Interviewer: The target is a protein-tyrosine-phosphatase from Pseudomonadota, with this sequence: MFQDILFVCVGNICRSPMAEALLKQHLASAHVHINSAGIAALVGQAVYPEIQGIMDRDGIATGQHQARQLTAQMVRQADLILVMQSSQQSYIHNMESTARGKVHLLGKWQEIEIPDPYQKSEEYVEYVYKLINTSVKDWSSRLWLQEGKDK

The starting minibinder is: MAEEARELLEKLGGDADRILLVVAQLVPENGDEPISDEEIEAAAEEEGVDPENAVEAYRYRRSLQ

This is the structural model for those sequences.
């Protein structure tokens, strides 16, 4: 059973904090630690305002997020690392070669990568949000949720 | 620091993610030796992103150390 989940994107202000918040809400489990970090984090920044607006609209809590820099220690401690794009996966593999077996694309089950929503249209940001939400549910159903409980 | 990060992000614009990743890939884990502006600019050009913005992003990352 996976107990330490780490979401990674580049800046840690859009995609990975969104994924973190969505999985936290979906699982609501005290035994799973869910965090996020950035390859080149905007350290100390809150969730980007447009992303925060969507999270607030849908009642998804993110209010304590502060962007943080991905470290080798975080990589080693995580049980599962979920990245948005293959370039991010490659970065982590080069940082910690022992992590190869636990780094996967968030969009794996949809066979997609999650594009960067920064400075894109509101419609595109909504599209990225839906991709992340679906991907989080796909991972949750395969790893933690038993079929028939919520569906 | 939050202000400096916001200012950088605004300068980098819509390519911010790509520029930051290029720069992150150049920073050596075990060394403090600076990377020349020319090397940063060449990596940025290879990836199709603004070379001057990559140099600015590099300076930001060094300030975090």
């Amino acid at each position: 059973m996976f107990q330490d989940i780490l979401f990674v994107c580049v800046g840690n202000i859009c995609r990975s904090p969104m994924a973190e918040a969505l999985l936290k809400q979906h699982l609501a489990s005290a035994h799973v630690h869910i965090n996020s970090a950035g390859i080149a984090a905007l350290v100390g920044q809150a969730v980007y305002p447009e992303i925060q607006g969507i999270m607030d609209r849908d009642g998804i809590a993110t209010g304590q997020h502060q962007a943080r820099q991905l470290t080798a220690q975080m990589v080693r401690q995580a049980d599962l690392i979920l990245v948005m794009q293959s370039s991010q996966q490659s970065y982590i593999h080069n940082m910690e070669s022992t992590a190869r077996g636990k780094v996967h694309l968030l969009g794996k089950w949809q066979e997609i990568e999650i594009p960067d929503p920064y400075q894109k249209s509101e419609e595109y940001v909504e599209y990225v949000y839906k991709l992340i939400n679906t991907s989080v549910k796909d991972w949750s159903s395969r790893l933690w949720l038993q079929e028939g409980k919520d569906k | 620091m939050a202000e400096e990060a916001r200012e950088l992000l605004e300068k980098l614009g819509g390519d911010a993610d790509r520029i930051l990743l290029v720069v992150a890939q150049l920073v050596p884990e075990n060394g403090d030796e600076p990377i020349s502006d020319e090397e940063i600019e060449a990596a940025a050009e290879e990836e199709g992103v603004d070379p001057e913005n990559a140099v600015e992003a590099y300076r930001y990352r060094r300030s975090l150390q």

Designer: Every structure and every change in binding here is computed, not measured.

Interviewer: The first design combines A2K, L9I and G13L. In the binder's first helix, A2 makes a backbone hydrogen bond to target Q45, and L9 rests against target Y48 and Y118. G13, in the following loop, grazes target Y118 and Q119. Do these substitutions weaken the predicted interaction?

Designer: Yes, greatly, and no reliable bound arrangement emerges. Losing a flexible glycine may strain the loop, but the substitutions share the blame. The starting design remains the incumbent.

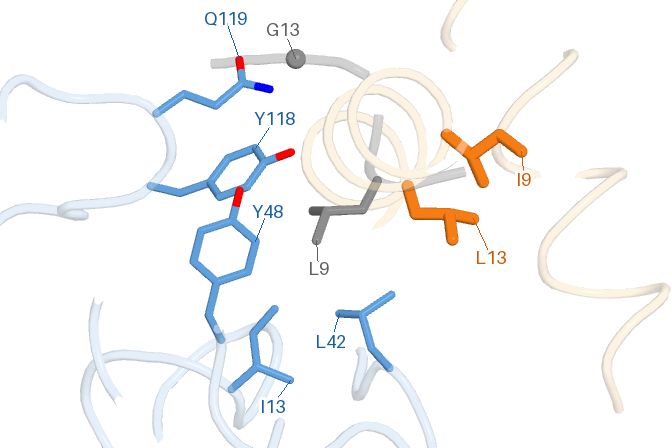
L9I and G13L overlaid on the incumbent's pose, with old side chains gray, new ones orange and target I13, L42, Y48, Y118 and Q119 blue. Dashes in these pictures mark polar contacts in a single prediction; the discussion ignores those that don't recur across predictions.

Interviewer: A5, in the first helix, lies against target Q45. Would A5N bind any differently from the incumbent?

Designer: Yes, far more weakly in the prediction, with no dependable pose. Asparagine is larger, more polar and less suited to a helix, any of which could matter.

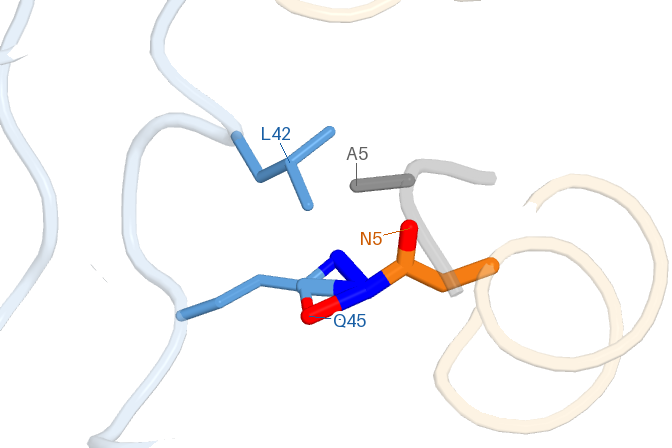
A5N beside target L42 and Q45.

Interviewer: A16, in the second helix, touches target Y118. Is complex formation favoured or disfavoured by A16P?

Designer: It is predicted to be strongly disfavoured, and the binder's placement becomes uncertain. Proline lacks a backbone amide hydrogen and may distort the helix where it meets the target.

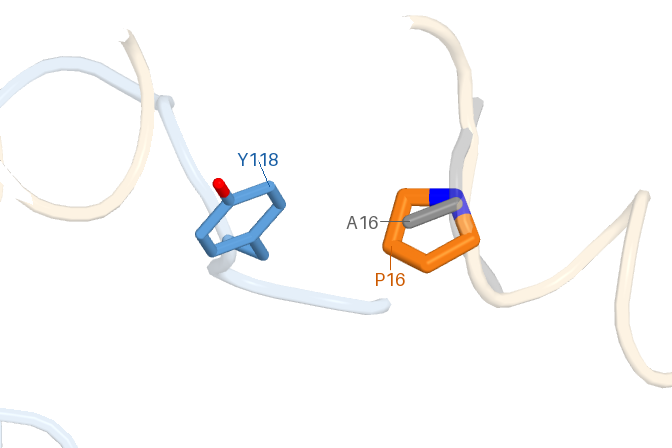
A16P overlaid on the incumbent's pose, near target Y118.

Interviewer: Does L9I alone weaken the interaction? The leucine contacts target Y48 and Y118, with a backbone hydrogen bond to the latter.

Designer: Yes, the modelled interaction weakens. Isoleucine keeps both links to Y118 but trades Y48 for target L42. Branching next to the backbone probably fits less well than a side chain that extends first.

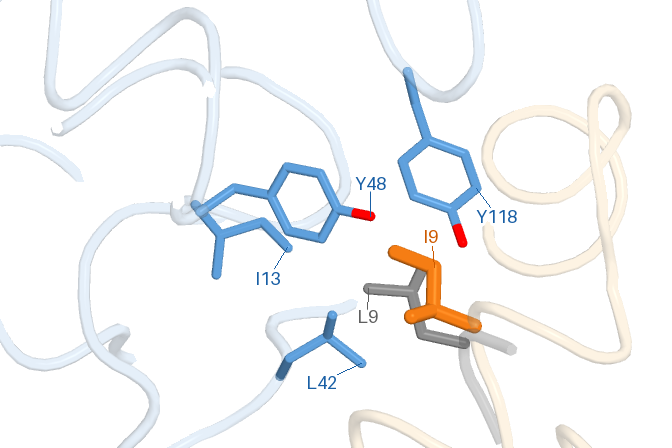
L9I among target I13, L42, Y48 and Y118.

Interviewer: Next come A16S, L20M and Y60Q. A16 touches target Y118, its helix neighbour L20 meets target V10 and A40, and Y60, in the fourth helix, hydrogen-bonds to the backbone of target V43. Would binding differ?

Designer: Yes, it is expected to be much weaker, with no trustworthy pose. Serine and glutamine make this face more polar, which may hurt, but I cannot separate their effects from the methionine's.

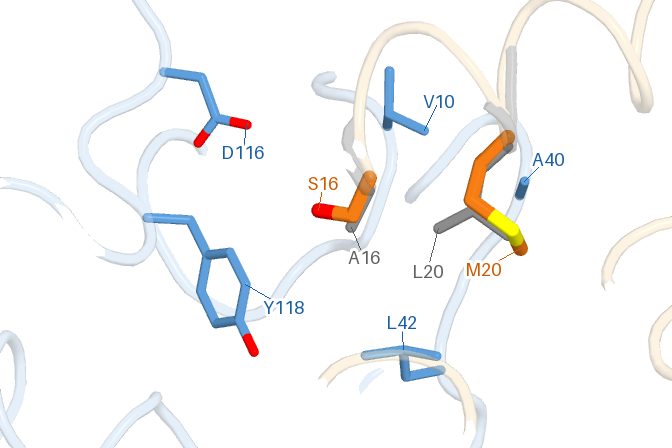
L20M and A16S with target V10, A40, L42, D116 and Y118.

Interviewer: Y60L by itself replaces the tyrosine bonded to target V43. Is the complex favoured or disfavoured?

Designer: Heavily disfavoured, by prediction. Leucine cannot make that bond and only brushes target L42. Binder A24, R61 and L64 gain contacts, while L20 loses target A40 and Q25 loses target Y91. The tyrosine's reach and hydroxyl may help seat the binder.

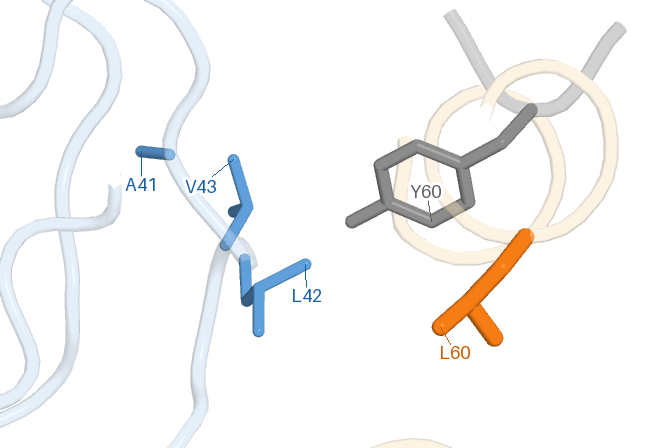
Y60L near target A41, L42 and V43.

Interviewer: Along the second helix, L20 meets target V10 and A40, L21 meets target I39, and Q25 meets target Y91. Do L20Y, L21Y and Q25V together weaken the interaction?

Designer: Yes, predicted binding falls sharply, and no convincing complex forms. Adjacent tyrosines may crowd the surface, though valine, a poor helix former, could also contribute.

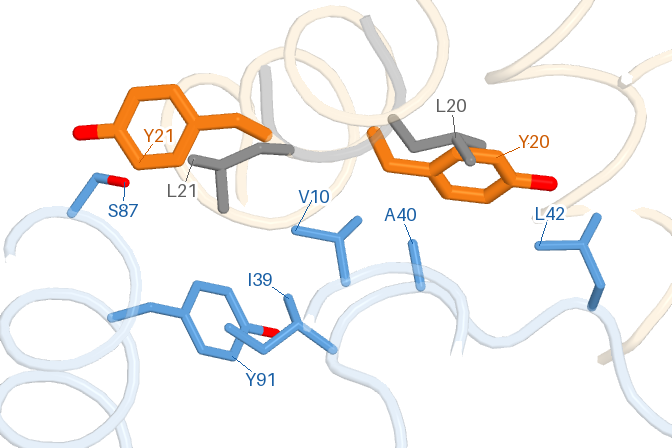
L20Y and L21Y overlaid on the incumbent's pose, with target V10, I39, A40, L42, S87 and Y91.

Interviewer: Back at A5, against target Q45, would A5S change the binding?

Designer: Yes, it is computed to be far weaker. Serine still touches Q45, and binder E29 even gains a hydrogen bond to the backbone of target A72, so the contacts don't explain the drop. Taken with asparagine, it suggests this position prefers a nonpolar helix former.

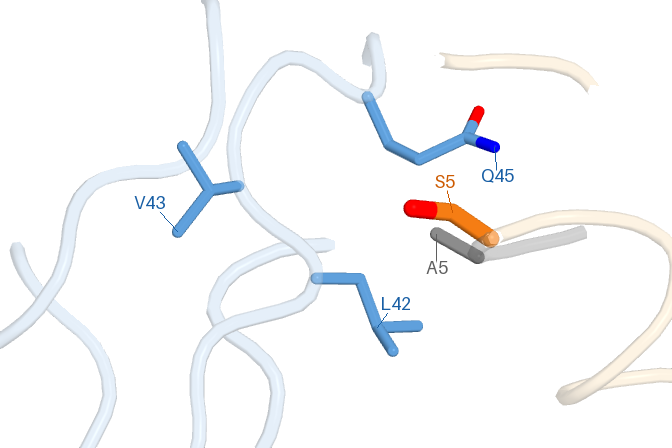
A5S beside target L42, V43 and Q45.

Interviewer: Is complex formation favoured or disfavoured by A16Q, replacing the alanine against target Y118?

Designer: Disfavoured in the model, although glutamine keeps Y118 and adds a hydrogen bond to target D116. That bond may not repay the cost of pulling polar groups out of water.

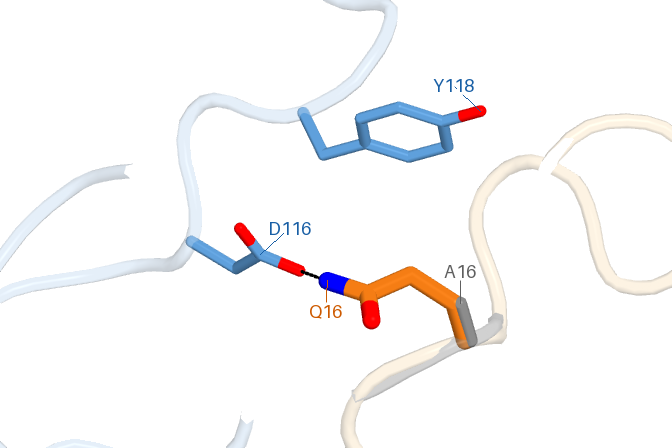
A16Q with target D116 and Y118.

Interviewer: L21 leans on target I39. Does L21M weaken the interaction?

Designer: No, the predicted interaction tightens. Methionine keeps I39 and also reaches target V10, S87 and Y91. Its long, flexible chain probably fills space that branched leucine cannot. This design becomes the incumbent.

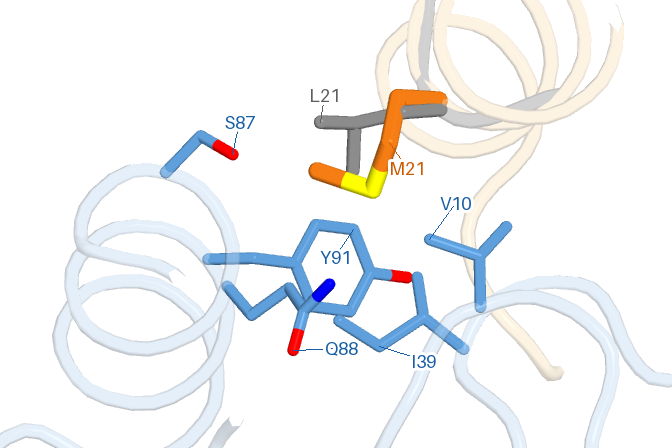
L21M among target V10, I39, S87, Q88 and Y91.

Interviewer: P28, in the second helix, has no lasting contact with the target. Would adding P28N make a difference?

Designer: Yes, the binder is expected to bind more strongly. Asparagine settles against target Y91, and removing proline may relax the helix. That apparently outweighs binder E10 losing its backbone bond to target Y118, and R61 losing target A40 and Q69. The incumbent now carries L21M and P28N.

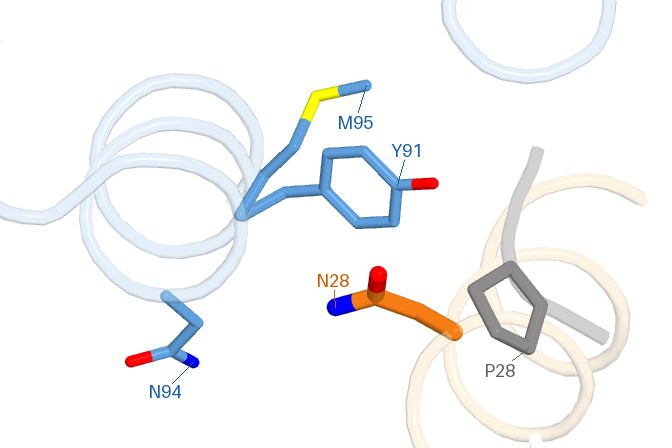
P28N near target Y91, N94 and M95.

Interviewer: Consider D17N, Y60F and R61F. D17, in the second helix, forms a salt bridge with target R15 and touches target V10 and the like-charged D116. In this incumbent, Y60 rests on target L42, while R61 only skims target I39, A40, Q69 and Y91. Favoured or disfavoured?

Designer: Strongly disfavoured, according to the prediction. N17 keeps V10 and D116 but loses the salt bridge. F60 scarcely reaches L42, and F61 lies against A40 and Q69. The lost charge pairing is a plausible cause, though it is not isolated.

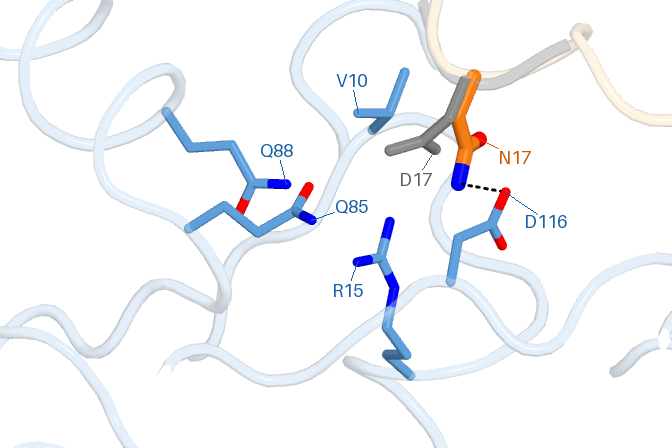
D17N with target V10, R15, Q85, Q88 and D116.

Interviewer: Now take L9M, A16L and N28Q. L9 currently contacts target L42 and Y118, A16 touches target Y118, and N28 touches target Y91. Do they weaken the interaction?

Designer: No, it tightens in the model. M9 keeps its predecessor's contacts and adds target I13, Q45 and Y48. L16 stays on Y118, and Q28 adds a hydrogen bond to the backbone of Y91. Elsewhere, binder G14 bonds through its backbone to target K120, L20 gains target L42, and Y60 regains its bond to target V43. Longer side chains seem to fill out the interface, but none earns individual credit. All three enter the incumbent.

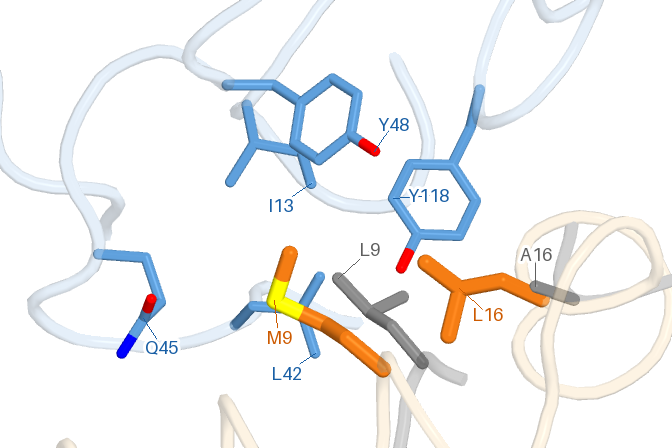
L9M and A16L with target I13, L42, Q45, Y48 and Y118.

Interviewer: A24, in the second helix, sits against target Y91. Would A24P bind any differently?

Designer: Yes, far more weakly by prediction, with no credible pose. Proline probably kinks the helix that presents M21 and Q28 to the target.

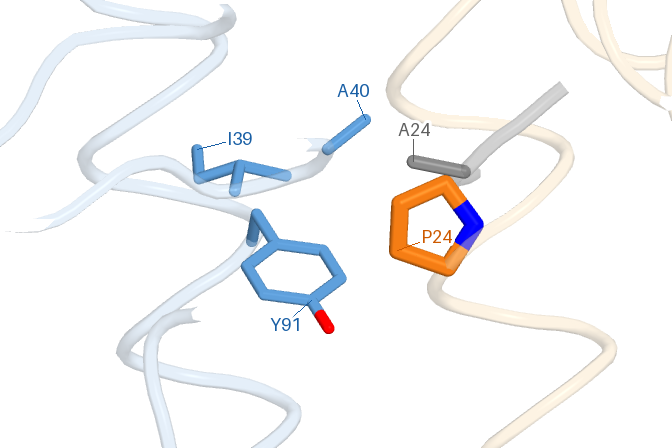
A24P near target I39, A40 and Y91.

Interviewer: D17 pairs with target R15, L20 contacts target V10, A40 and L42, and A24 touches target Y91. Is the complex favoured or disfavoured by D17Y, L20V and A24M?

Designer: It is computed to be greatly disfavoured, and the binder finds no settled position. The substitutions remove a charge, shorten a hydrophobic side chain and enlarge a small one. Any could be responsible.

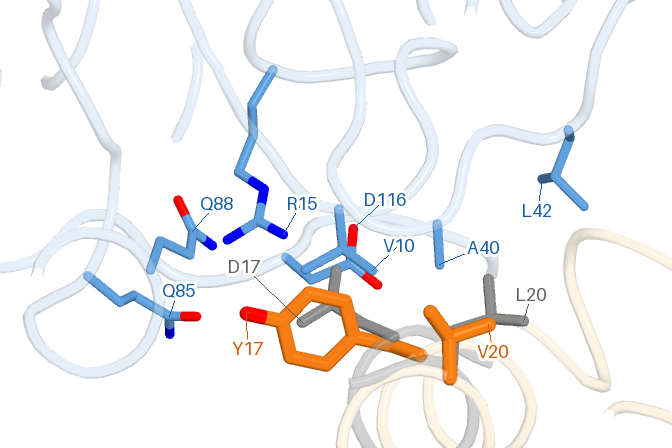
D17Y and L20V overlaid on the incumbent's pose, with target V10, R15, A40, L42, Q85, Q88 and D116.

Interviewer: L16 lies against target Y118. Does L16F weaken the interaction?

Designer: Yes, predicted binding weakens. Phenylalanine keeps Y118 and adds target I13 and L42, but binder M9 loses target Q45, L20 loses L42, and Y60 loses its bond to target V43. The ring seems to gain its contacts at its neighbours' expense, so leucine stays.

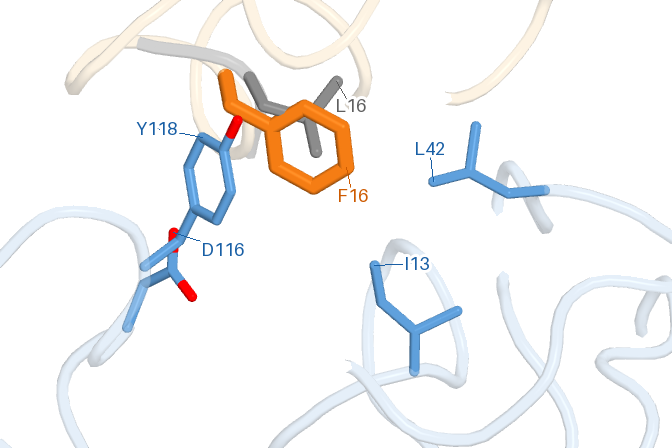
L16F among target I13, L42, D116 and Y118.

Interviewer: Which design is best overall?

Designer: The one carrying L9M, A16L, L21M and P28Q relative to the start. It is predicted to bind far better, with a confidently modelled interface. Its sequence is: MAEEARELMEKLGGDLDRILMVVAQLVQENGDEPISDEEIEAAAEEEGVDPENAVEAYRYRRSLQ

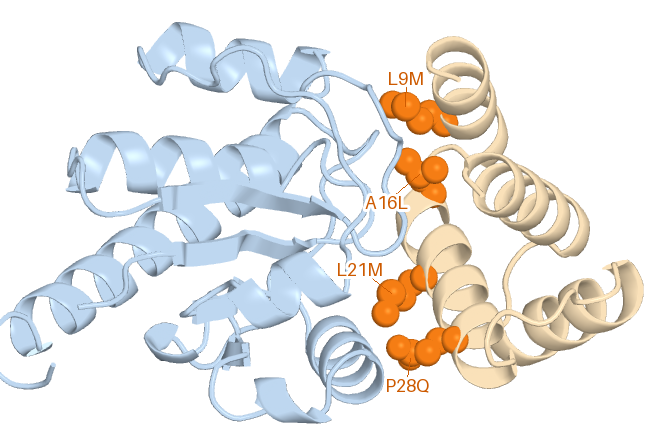
The final complex, with the target pale blue, the binder pale orange and side chains that differ from the start as orange spheres.

Interviewer: What does this target want from a binder?

Designer: The predictions favour flexible hydrophobic side chains with reach: methionine at binder position 21, between target V10, I39 and Y91, and at 9, among target I13, L42, Y48 and Y118. Leucine at 16 covers target Y118, and glutamine at 28 bonds to the backbone of target Y91, although the choices at 9, 16 and 28 are supported only as a group.

They also favour keeping alanine at 5 and 24, and tyrosine at 60 for the backbone of target V43. Aspartate at 17, opposite target R15, and leucine at 20, over target V10, A40 and L42, look worth keeping, though neither is changed alone.

The things to avoid are proline in the second helix, polar replacements at 5, isoleucine at 9, and glutamine or phenylalanine at 16. A new contact appears to help only when the rest of the interface can accommodate it.